Minibinder variants against protein adenylyltransferase

The target is protein adenylyltransferase: MFGKMNIPSRHAMRILCFLGRNYMEKYHTREIVRQLNLSLGTASKNLRILEEEELIIKENLGRLTIYQANMENPLLKELKIVFTLMEIDGLIKELKEFSSKIILFGSCATGEDRQESDIDLVVLTGDIRHANKLVEKHQMDISRKISPIIMEEVEFRHLKKEDKPFYSRVMKGRTLYEISV

The starting minibinder is: SYKYKLIFFAAMVLYAKRNGVQRPLSKSGRRMYRDILDRRAGEIAGNYLLRLLAREAEEYLDSLD

Predicted starting complex, target first:
């Protein structure tokens, strides 16, 4: 029910991105404080908000309170997709200027990504060398590995027959740009 | 920052769109989302993917009226 929402702060979203990209791990409050360079008070307040929204799970293990991302909450998966989009926005803005289509696929497109996950992209363009240079440039500012598959649109269309499983996997992704006409 | 509020609202609306939830936001939530879009249009315009998400979310909300 999305009636009255307690909108997360910037710090709450930072905590959520960290926990969400490490969703198989559990963290006590001081680990979160250290990882994100927050005060204990700021971390505790925002963790309470995130738990109340059921985006994270709180457990008591003896005297320790531990937290984990709630991957059974499908809103968390949507937020994780958006976190990835914000991370790659600068790259997409440049790639779209000479590409016919850009698709995000794989775990980042479903919100099932981890911190060690690749950011899987298909880029359809005639200027493959320039696209690779832009990826290398932006990789310096993006902590997760960008895994680009760059080809001409005609070559990609042939994959529908020549490598149907790969083509289908990419087409289930999220189209970030497609030339209008 | 209004960027994070917009991210949260857009994610909620897009989740609702994908799952057929017809009232993703309360009346106050819709007003707040609209207010953020209006007051921060310039800041949003500089972020292509955020603008794309915000447009998709707004289109879904409008389709429910």
């Amino acid at each position: 029910m999305f009636g009255k929402m307690n909108i997360p702060s910037r710090h709450a979203m930072r905590i959520l991105c960290f926990l969400g990209r490490n969703y198989m791990e559990k963290y006590h409050t001081r680990e979160i404080v250290r990882q994100l360079n927050l005060s204990l008070g700021t971390a505790s307040k925002n963790l309470r908000i995130l738990e109340e929204e059921e985006l994270i799970i709180k457990e008591n293990l003896g005297r320790l309170t531990i937290y984990q991302a709630n991957m059974e909450n499908p809103l968390l998966k949507e937020l994780k997709i958006v976190f990835t989009l914000m991370e790659i926005d600068g790259l997409i803005k440049e790639l779209k200027e000479f590409s016919s289509k850009i698709i995000l696929f794989g775990s980042c497109a479903t919100g099932e990504d981890r911190q060690e996950s690749d950011i899987d992209l298909v880029v359809l363009t005639g200027d493959i060398r320039h696209a690779n240079k832009l990826v290398e440039k932006h990789q310096m500012d993006i902590s997760r590995k960008i895994s680009p598959i760059i080809m001409e649109e005609v070559e990609f269309r042939h994959l529908k027959k020549e490598d149907k499983p790969f083509y289908s996997r990419v087409m289930k992704g999220r189209t970030l740009y497609e030339i209008s006409v | 920052s209004y960027k994070y509020k917009l991210i949260f609202f857009a994610a909620m609306v897009l989740y609702a769109k994908r799952n057929g939830v017809q009232r993703p936001l309360s009346k106050s939530g819709r007003r707040m989302y609209r207010d953020i879009l209006d007051r921060r249009a310039g800041e949003i315009a500089g972020n292509y993917l955020l603008r794309l998400l915000a447009r998709e979310a707004e289109e879904y909300l409008d389709s429910l009226d």

Every structure and effect described here comes from computer prediction, not from measurement.

What is L49F likely to do to binding? Binder Leu49, in helix 3, rests against the target's Leu85, Asp89, Ile92 and Leu176, and its backbone hydrogen-bonds to Asp89. The mutation is predicted to diminish binding, so the starting design remains the reference, the best design so far, on which each step builds. Phe49 keeps those contacts and adds target Met86, but binder Tyr48 loses target Lys93 and binder Leu53 loses target Leu85. The larger ring may be unsettling its neighbours.

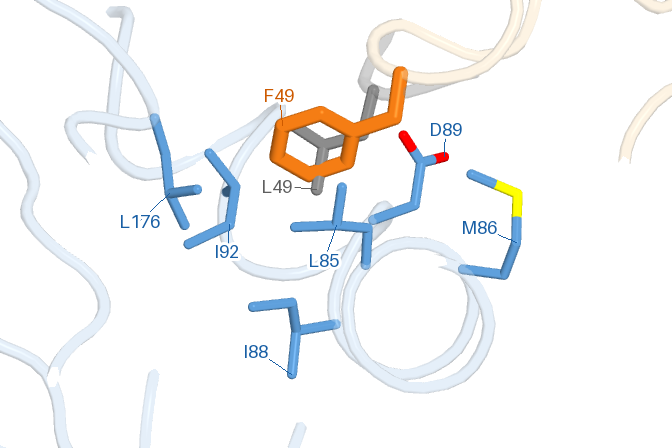
L49F, with the old side chain in gray, the new one in orange, and target Leu85, Met86, Asp89, Ile92 and Leu176 in blue. Only one of the repeated predictions is pictured each time, with dashes for its possible hydrogen bonds; the text counts only contacts that most of the models share.

Which direction does affinity move with Y48W? Binder Tyr48, at the start of helix 3, lies against target Ile92, Lys93 and Lys96. Its backbone hydrogen-bonds to target Asp89, and its side chain to the backbone of target Leu176. Predicted affinity moves sharply downward, and the reference stands. The variant cannot be placed reliably on the target, but tryptophan is bulkier and lacks the hydroxyl, so it probably cannot reproduce tyrosine's fit.

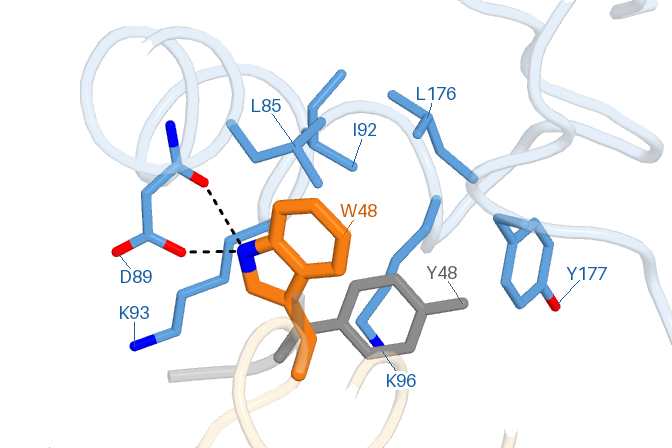
Y48W beside target Asp89, Ile92, Lys93, Lys96 and Leu176.

Would M32W/L49W be considered an affinity-maturing change? Binder Met32, in helix 2, touches target Ile7, while binder Leu49 sits among target Leu85, Asp89, Ile92 and Leu176. No, the pair severely erodes predicted affinity and is dropped. No dependable bound structure emerges. Crowding at position 49 would agree with the phenylalanine result, but the effects of the two tryptophans cannot be separated.

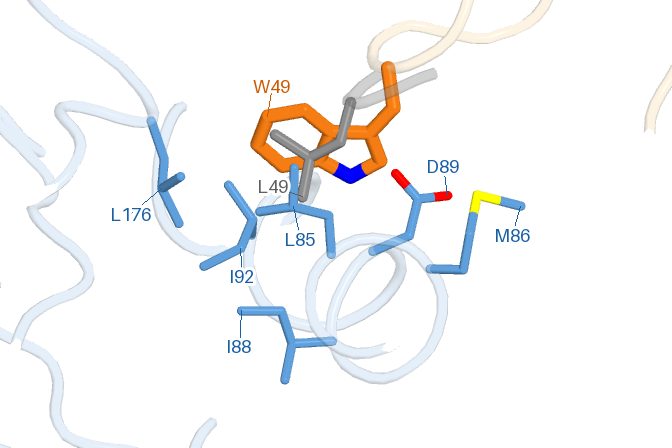
L49W among target Leu85, Met86, Asp89, Ile92 and Leu176.

Does the L14Q/G29D variant lose affinity for the target? Binder Leu14, in helix 1, only grazes target Glu78, and binder Gly29, in helix 2, has no consistent target contact. No, it gains predicted affinity and becomes the reference. Gln14 settles against Glu78, and Asp29 brushes target Gly3 and Lys4. Elsewhere, binder Arg23 meets target Phe2 and binder Asn47 hydrogen-bonds to target Asp89, while binder Phe9 and Tyr15 let go of target Ile7 and Glu78, respectively. Glutamine may suit its charged surroundings, and aspartate may complement Lys4, though this step alone credits neither.

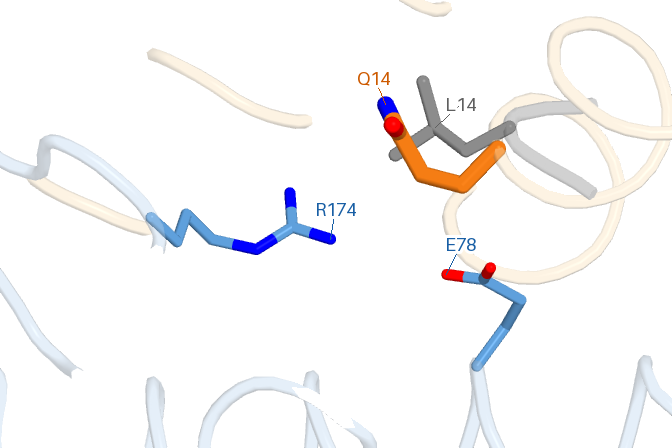
L14Q near target Glu78 and Arg174.

Does F8V weaken the interaction between binder and target? Binder Phe8 projects from helix 1 into a hydrophobic cluster of target Met5, Ile7, Pro8, Leu75 and Leu79. Yes, it weakens the modelled interaction, so Phe8 stays. Val8 reaches only Met5 and Pro8. Valine seems too short to span the cluster, and a new salt bridge between binder Glu56 and target Arg174 does not make up the difference.

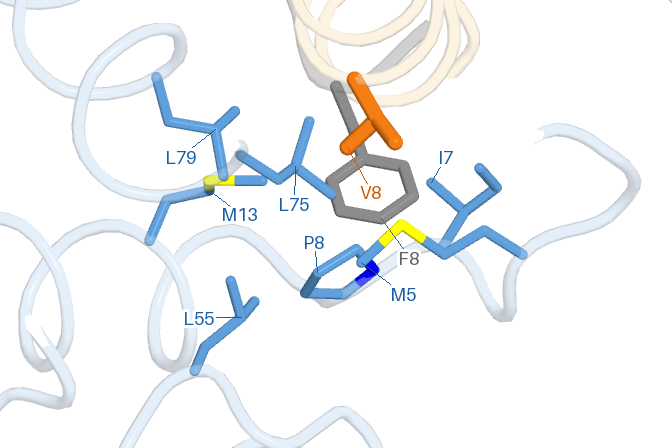
F8V with target Met5, Ile7, Pro8, Leu75 and Leu79.

What is D29Y/Y60I likely to do to binding? Binder Asp29 lightly touches target Gly3 and Lys4, and binder Tyr60, in helix 3, leans on target Phe2. The pair is expected to diminish binding and is not kept. Tyr29 hydrogen-bonds to the backbone of target Met5 and touches target Ile7, but Ile60 makes no lasting contact, and binder Arg23 also stops packing against Phe2. Uncovering Phe2 may outweigh the gains, although either mutation could be responsible.

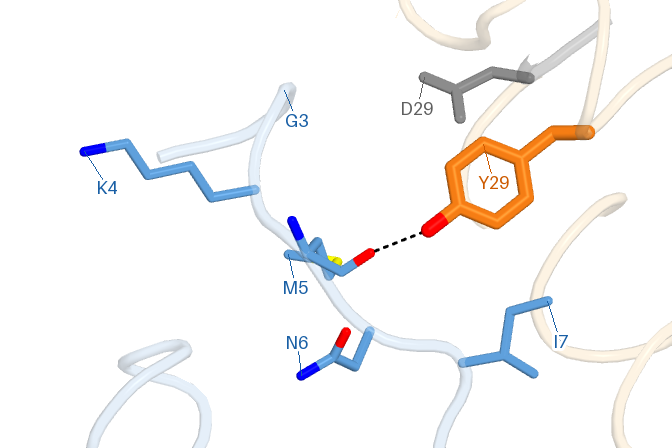
D29Y alongside target Gly3, Lys4, Met5 and Ile7.

Which way does affinity move with L53W? Binder Leu53, in helix 3, meets target Val82 and Leu85. Computed affinity moves steeply downward, and leucine is retained. Trp53 touches the same two residues, so the contacts do not explain the drop. One possibility is that the large, rigid indole fits poorly against this target helix.

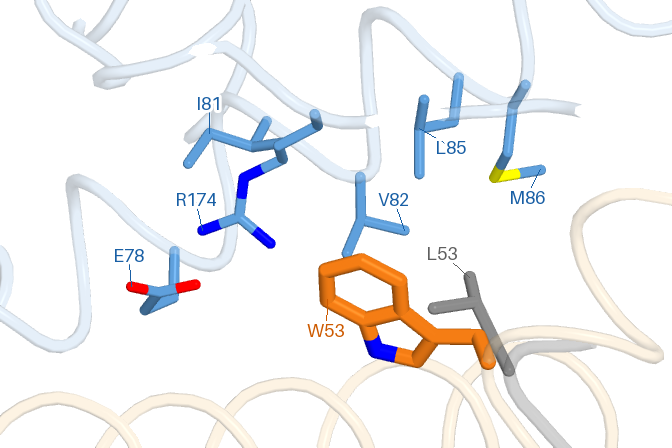
L53W facing target Ile81, Val82, Leu85 and Met86.

Would Y48D count as affinity maturation? Binder Tyr48 lays its ring along target Ile92, Lys93 and Lys96 and hydrogen-bonds to target Asp89 and Leu176. No, it greatly erodes predicted affinity, leaving the reference unchanged. There is no trustworthy model of this complex. Aspartate removes the ring, is probably too short to reach Leu176, and would bring a negative charge close to Asp89.

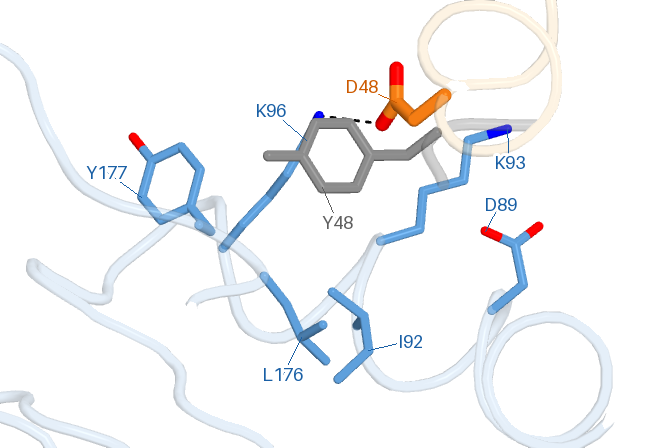
Y48D with target Asp89, Ile92, Lys93, Lys96 and Leu176.

Does the R23L variant lose affinity? Binder Arg23, in the loop after helix 1, lies against target Phe2 and hydrogen-bonds to its backbone. No, it is predicted to gain a great deal, and R23L joins L14Q/G29D in the reference. Leu23 gives up the hydrogen bond but still packs with Phe2. At target Asp89, a hydrogen bond from the backbone of binder Leu50 appears as the one from binder Asn47 disappears. A compact nonpolar side chain is plausibly a better partner for the phenyl ring than a flexible, charged one.

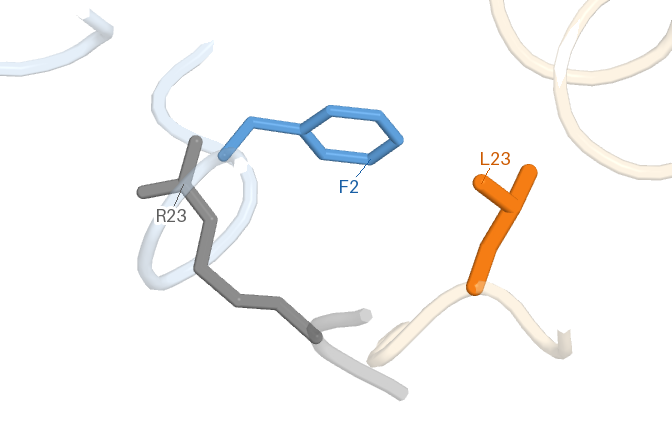
R23L at target Phe2, with the old binder overlaid on the new pose.

Does A11I/L50V weaken the interaction? Binder Ala11, in helix 1, sits against target Glu78 and Leu79, while binder Leu50, in helix 3, touches target Met86 and bonds through its backbone to target Asp89. Yes, the predicted interaction is much weaker, and neither mutation is carried forward. The binder's placement becomes uncertain. Isoleucine may be too large for alanine's space, and both new residues are beta-branched, which helices tend to disfavor, but the blame cannot be divided.

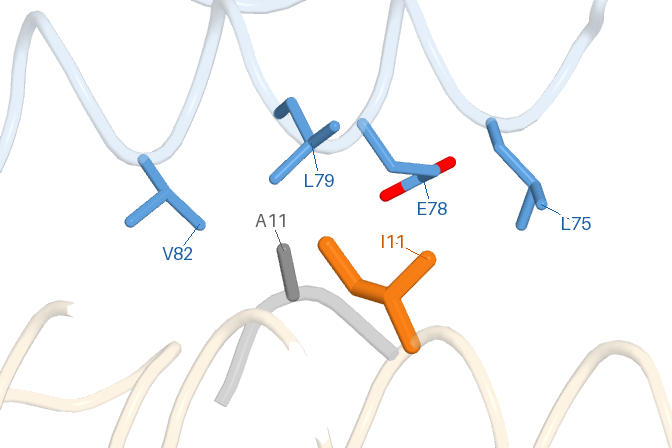
A11I opposite target Leu75, Glu78, Leu79 and Val82.

What is Y4E/L49P likely to do to binding? Binder Tyr4, in helix 1, contacts target Arg10 and Met13. Binder Leu49 nestles among target Leu85, Ile92 and Leu176, with a backbone hydrogen bond to target Asp89. The pair is expected to diminish binding drastically and is discarded. No reliable complex is available to inspect. Proline lacks the amide hydrogen that the Asp89 bond presumably needs, and glutamate removes an aromatic surface, so either or both could matter.

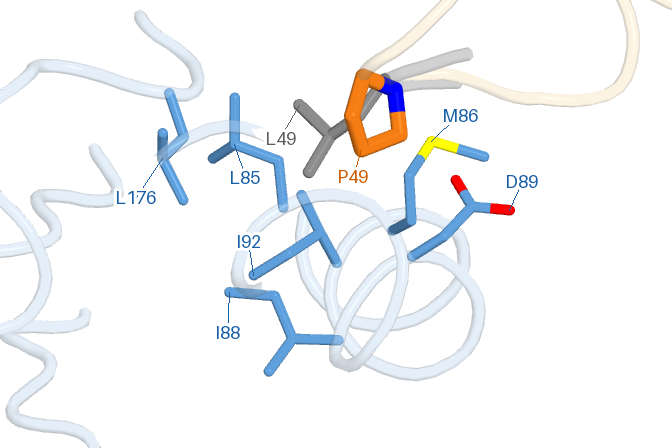
L49P with target Leu85, Asp89, Ile92 and Leu176.

In which direction does Y48L move affinity? In the current reference, binder Tyr48 touches target Ile92, Lys93, Lys96 and Tyr177 and holds its hydrogen bonds to target Asp89 and Leu176. Modelled affinity moves far downward, so the reference holds. The prediction settles on no convincing arrangement. Hydrophobic character alone appears insufficient here, since leucine offers neither a flat ring nor a hydroxyl.

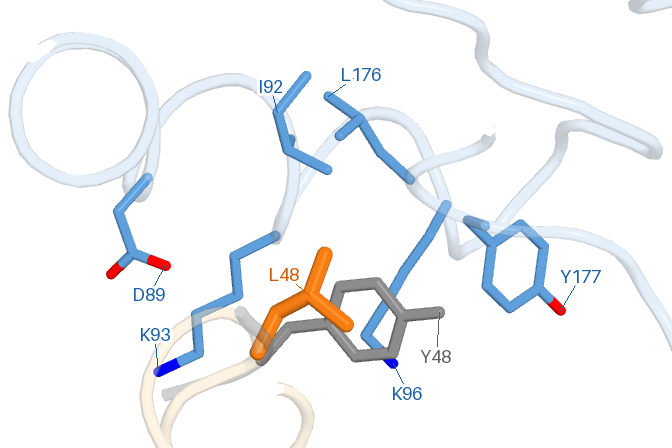
Y48L near target Ile92, Lys93, Lys96, Leu176 and Tyr177.

Would L50K be an affinity-maturing change? Binder Leu50 covers target Met86, and its backbone hydrogen-bonds to target Asp89. No, it erodes computed affinity badly and is set aside. Lys50 keeps both contacts, so they give no explanation. The likely cost is holding a charged side chain against nonpolar methionine, with no salt bridge to Asp89 appearing in return.

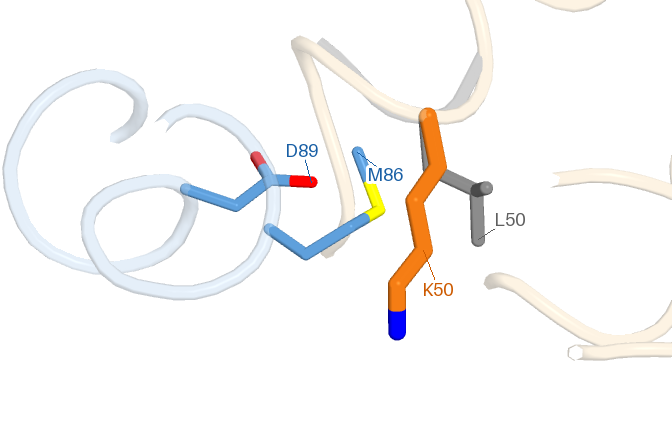
L50K beside target Met86 and Asp89.

Does the present reference lose affinity when it carries Y48D? Here binder Tyr48 adjoins target Ile92, Lys93, Lys96 and Tyr177, with hydrogen bonds to target Asp89 and Leu176. Yes, much of the predicted affinity is lost, and tyrosine stays. As before, the variant has no dependable bound position. The benefit of binder Leu23 apparently cannot offset the loss of this ring and its hydroxyl.

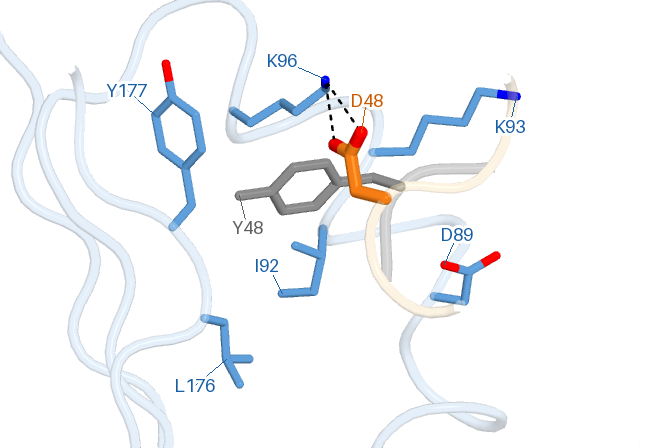
Y48D among target Asp89, Ile92, Lys93, Lys96, Leu176 and Tyr177.

Does L50H weaken the interaction with the target? Binder Leu50 meets target Met86 with its side chain and target Asp89 with its backbone. Yes, the interaction is predicted to weaken, and the reference is unchanged. His50 preserves both contacts and adds a hydrogen bond to Asp89. That bond may help explain why histidine costs less than lysine, but both results suggest that this position prefers a nonpolar residue.

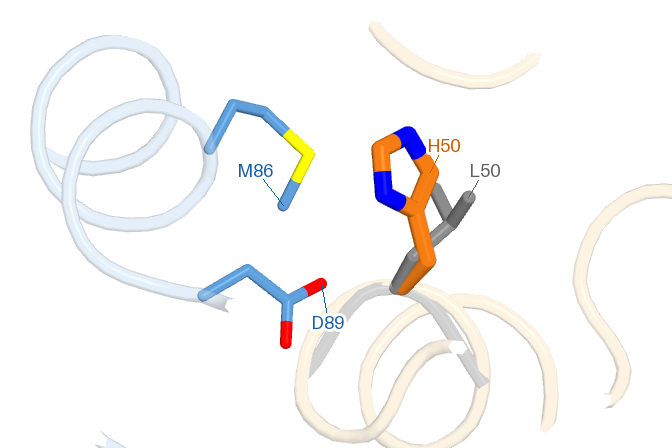
L50H next to target Met86 and Asp89.

What is Q14L likely to do to binding? Binder Gln14 makes only glancing contact with target Glu78 and Arg174 in this reference, and the mutation restores the starting residue. It is predicted to diminish binding, so Gln14 is kept. Leu14 does press against Glu78, but a polar amide probably sits more comfortably between two charged residues. Because binder Asp29 is unchanged, this step supports a contribution from glutamine itself.

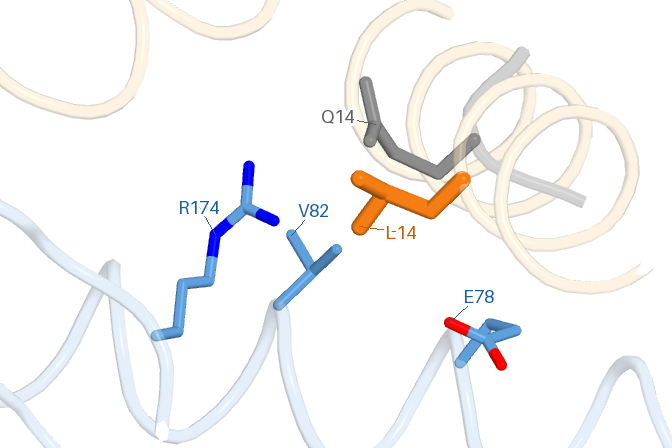
Q14L with target Glu78, Val82 and Arg174.

Which direction does affinity move with R40A? Binder Arg40, in helix 2, has no persistent contact with the target. Predicted affinity moves upward, and R40A enters the reference. Ala40 does not engage the target either. Binder Asn47 now rests on target Asp89, while binder Ile7, Tyr15 and Tyr48 lose touch with target Met13, Leu75 and Tyr177, respectively. These shifts do not explain the gain; alanine may act indirectly, by steadying the helix or removing a positive charge.

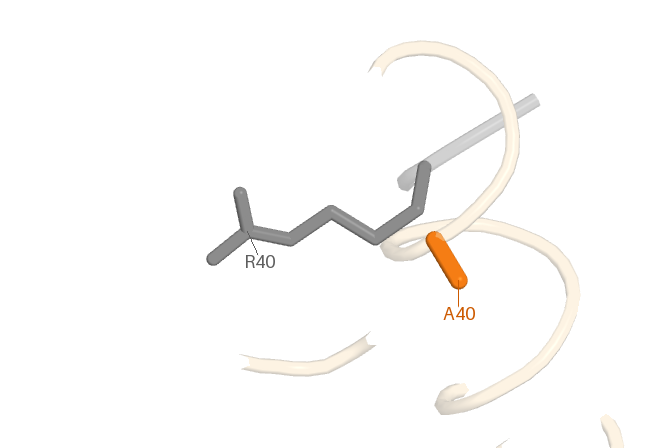
R40A, with the old binder overlaid on the new pose and no target residue near enough to draw.

Does A11L weaken the interaction between binder and target? The methyl group of binder Ala11 tucks against target Glu78 and Leu79. Yes, it greatly weakens the predicted interaction, and alanine remains. No credible bound structure results. Helix 1 probably approaches the target too closely here to admit a larger side chain, which would also fit the result for A11I/L50V.

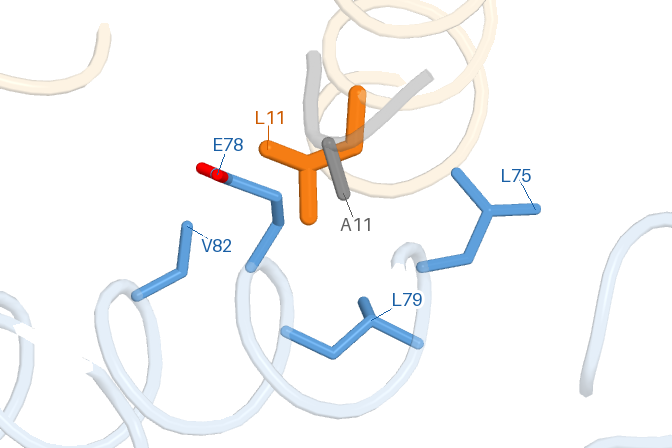
A11L facing target Leu75, Glu78, Leu79 and Val82.

The best design overall carries L14Q/R23L/G29D/R40A. It is predicted to bind far better than the start, and its interface is modelled with confidence.

Its sequence is: SYKYKLIFFAAMVQYAKRNGVQLPLSKSDRRMYRDILDRAAGEIAGNYLLRLLAREAEEYLDSLD

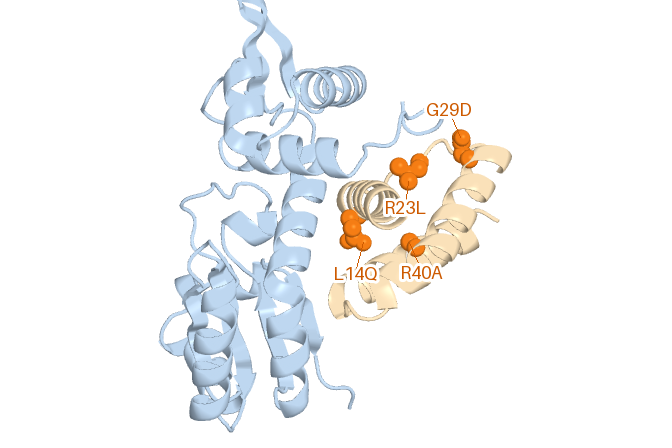
The whole final complex, with the target in pale blue, the binder in pale orange and the side chains that differ from the start as orange spheres.

The predictions favor a binder that covers this target's hydrophobic surfaces with closely sized side chains. On binder helix 3, they favor tyrosine at 48, with its ring along target Ile92, Lys93 and Lys96 and its hydroxyl at the backbone of target Leu176. Leucines at binder positions 49, 50 and 53 suit the surface around target Val82, Leu85 and Met86, while the backbone at the start of helix 3 hydrogen-bonds to target Asp89.

On binder helix 1, they favor a large aromatic at 8 to reach from target Met5 and Pro8 to Leu75 and Leu79, a small alanine at 11, and a polar glutamine at 14, which hydrogen-bonds to target Arg174 in the final model. Binder Arg18 forms a salt bridge with target Glu78, though no step tests it. Leucine is preferred to arginine at binder position 23, against target Phe2, and alanine to arginine at 40, away from the interface.

Within the binder, the predictions argue against replacing Tyr48, adding bulk at 11, 49 or 53, shrinking Phe8, and putting a polar or charged residue at 50. An extra contact or hydrogen bond does not by itself improve predicted binding, so the side chain's size and polarity should match its surroundings first.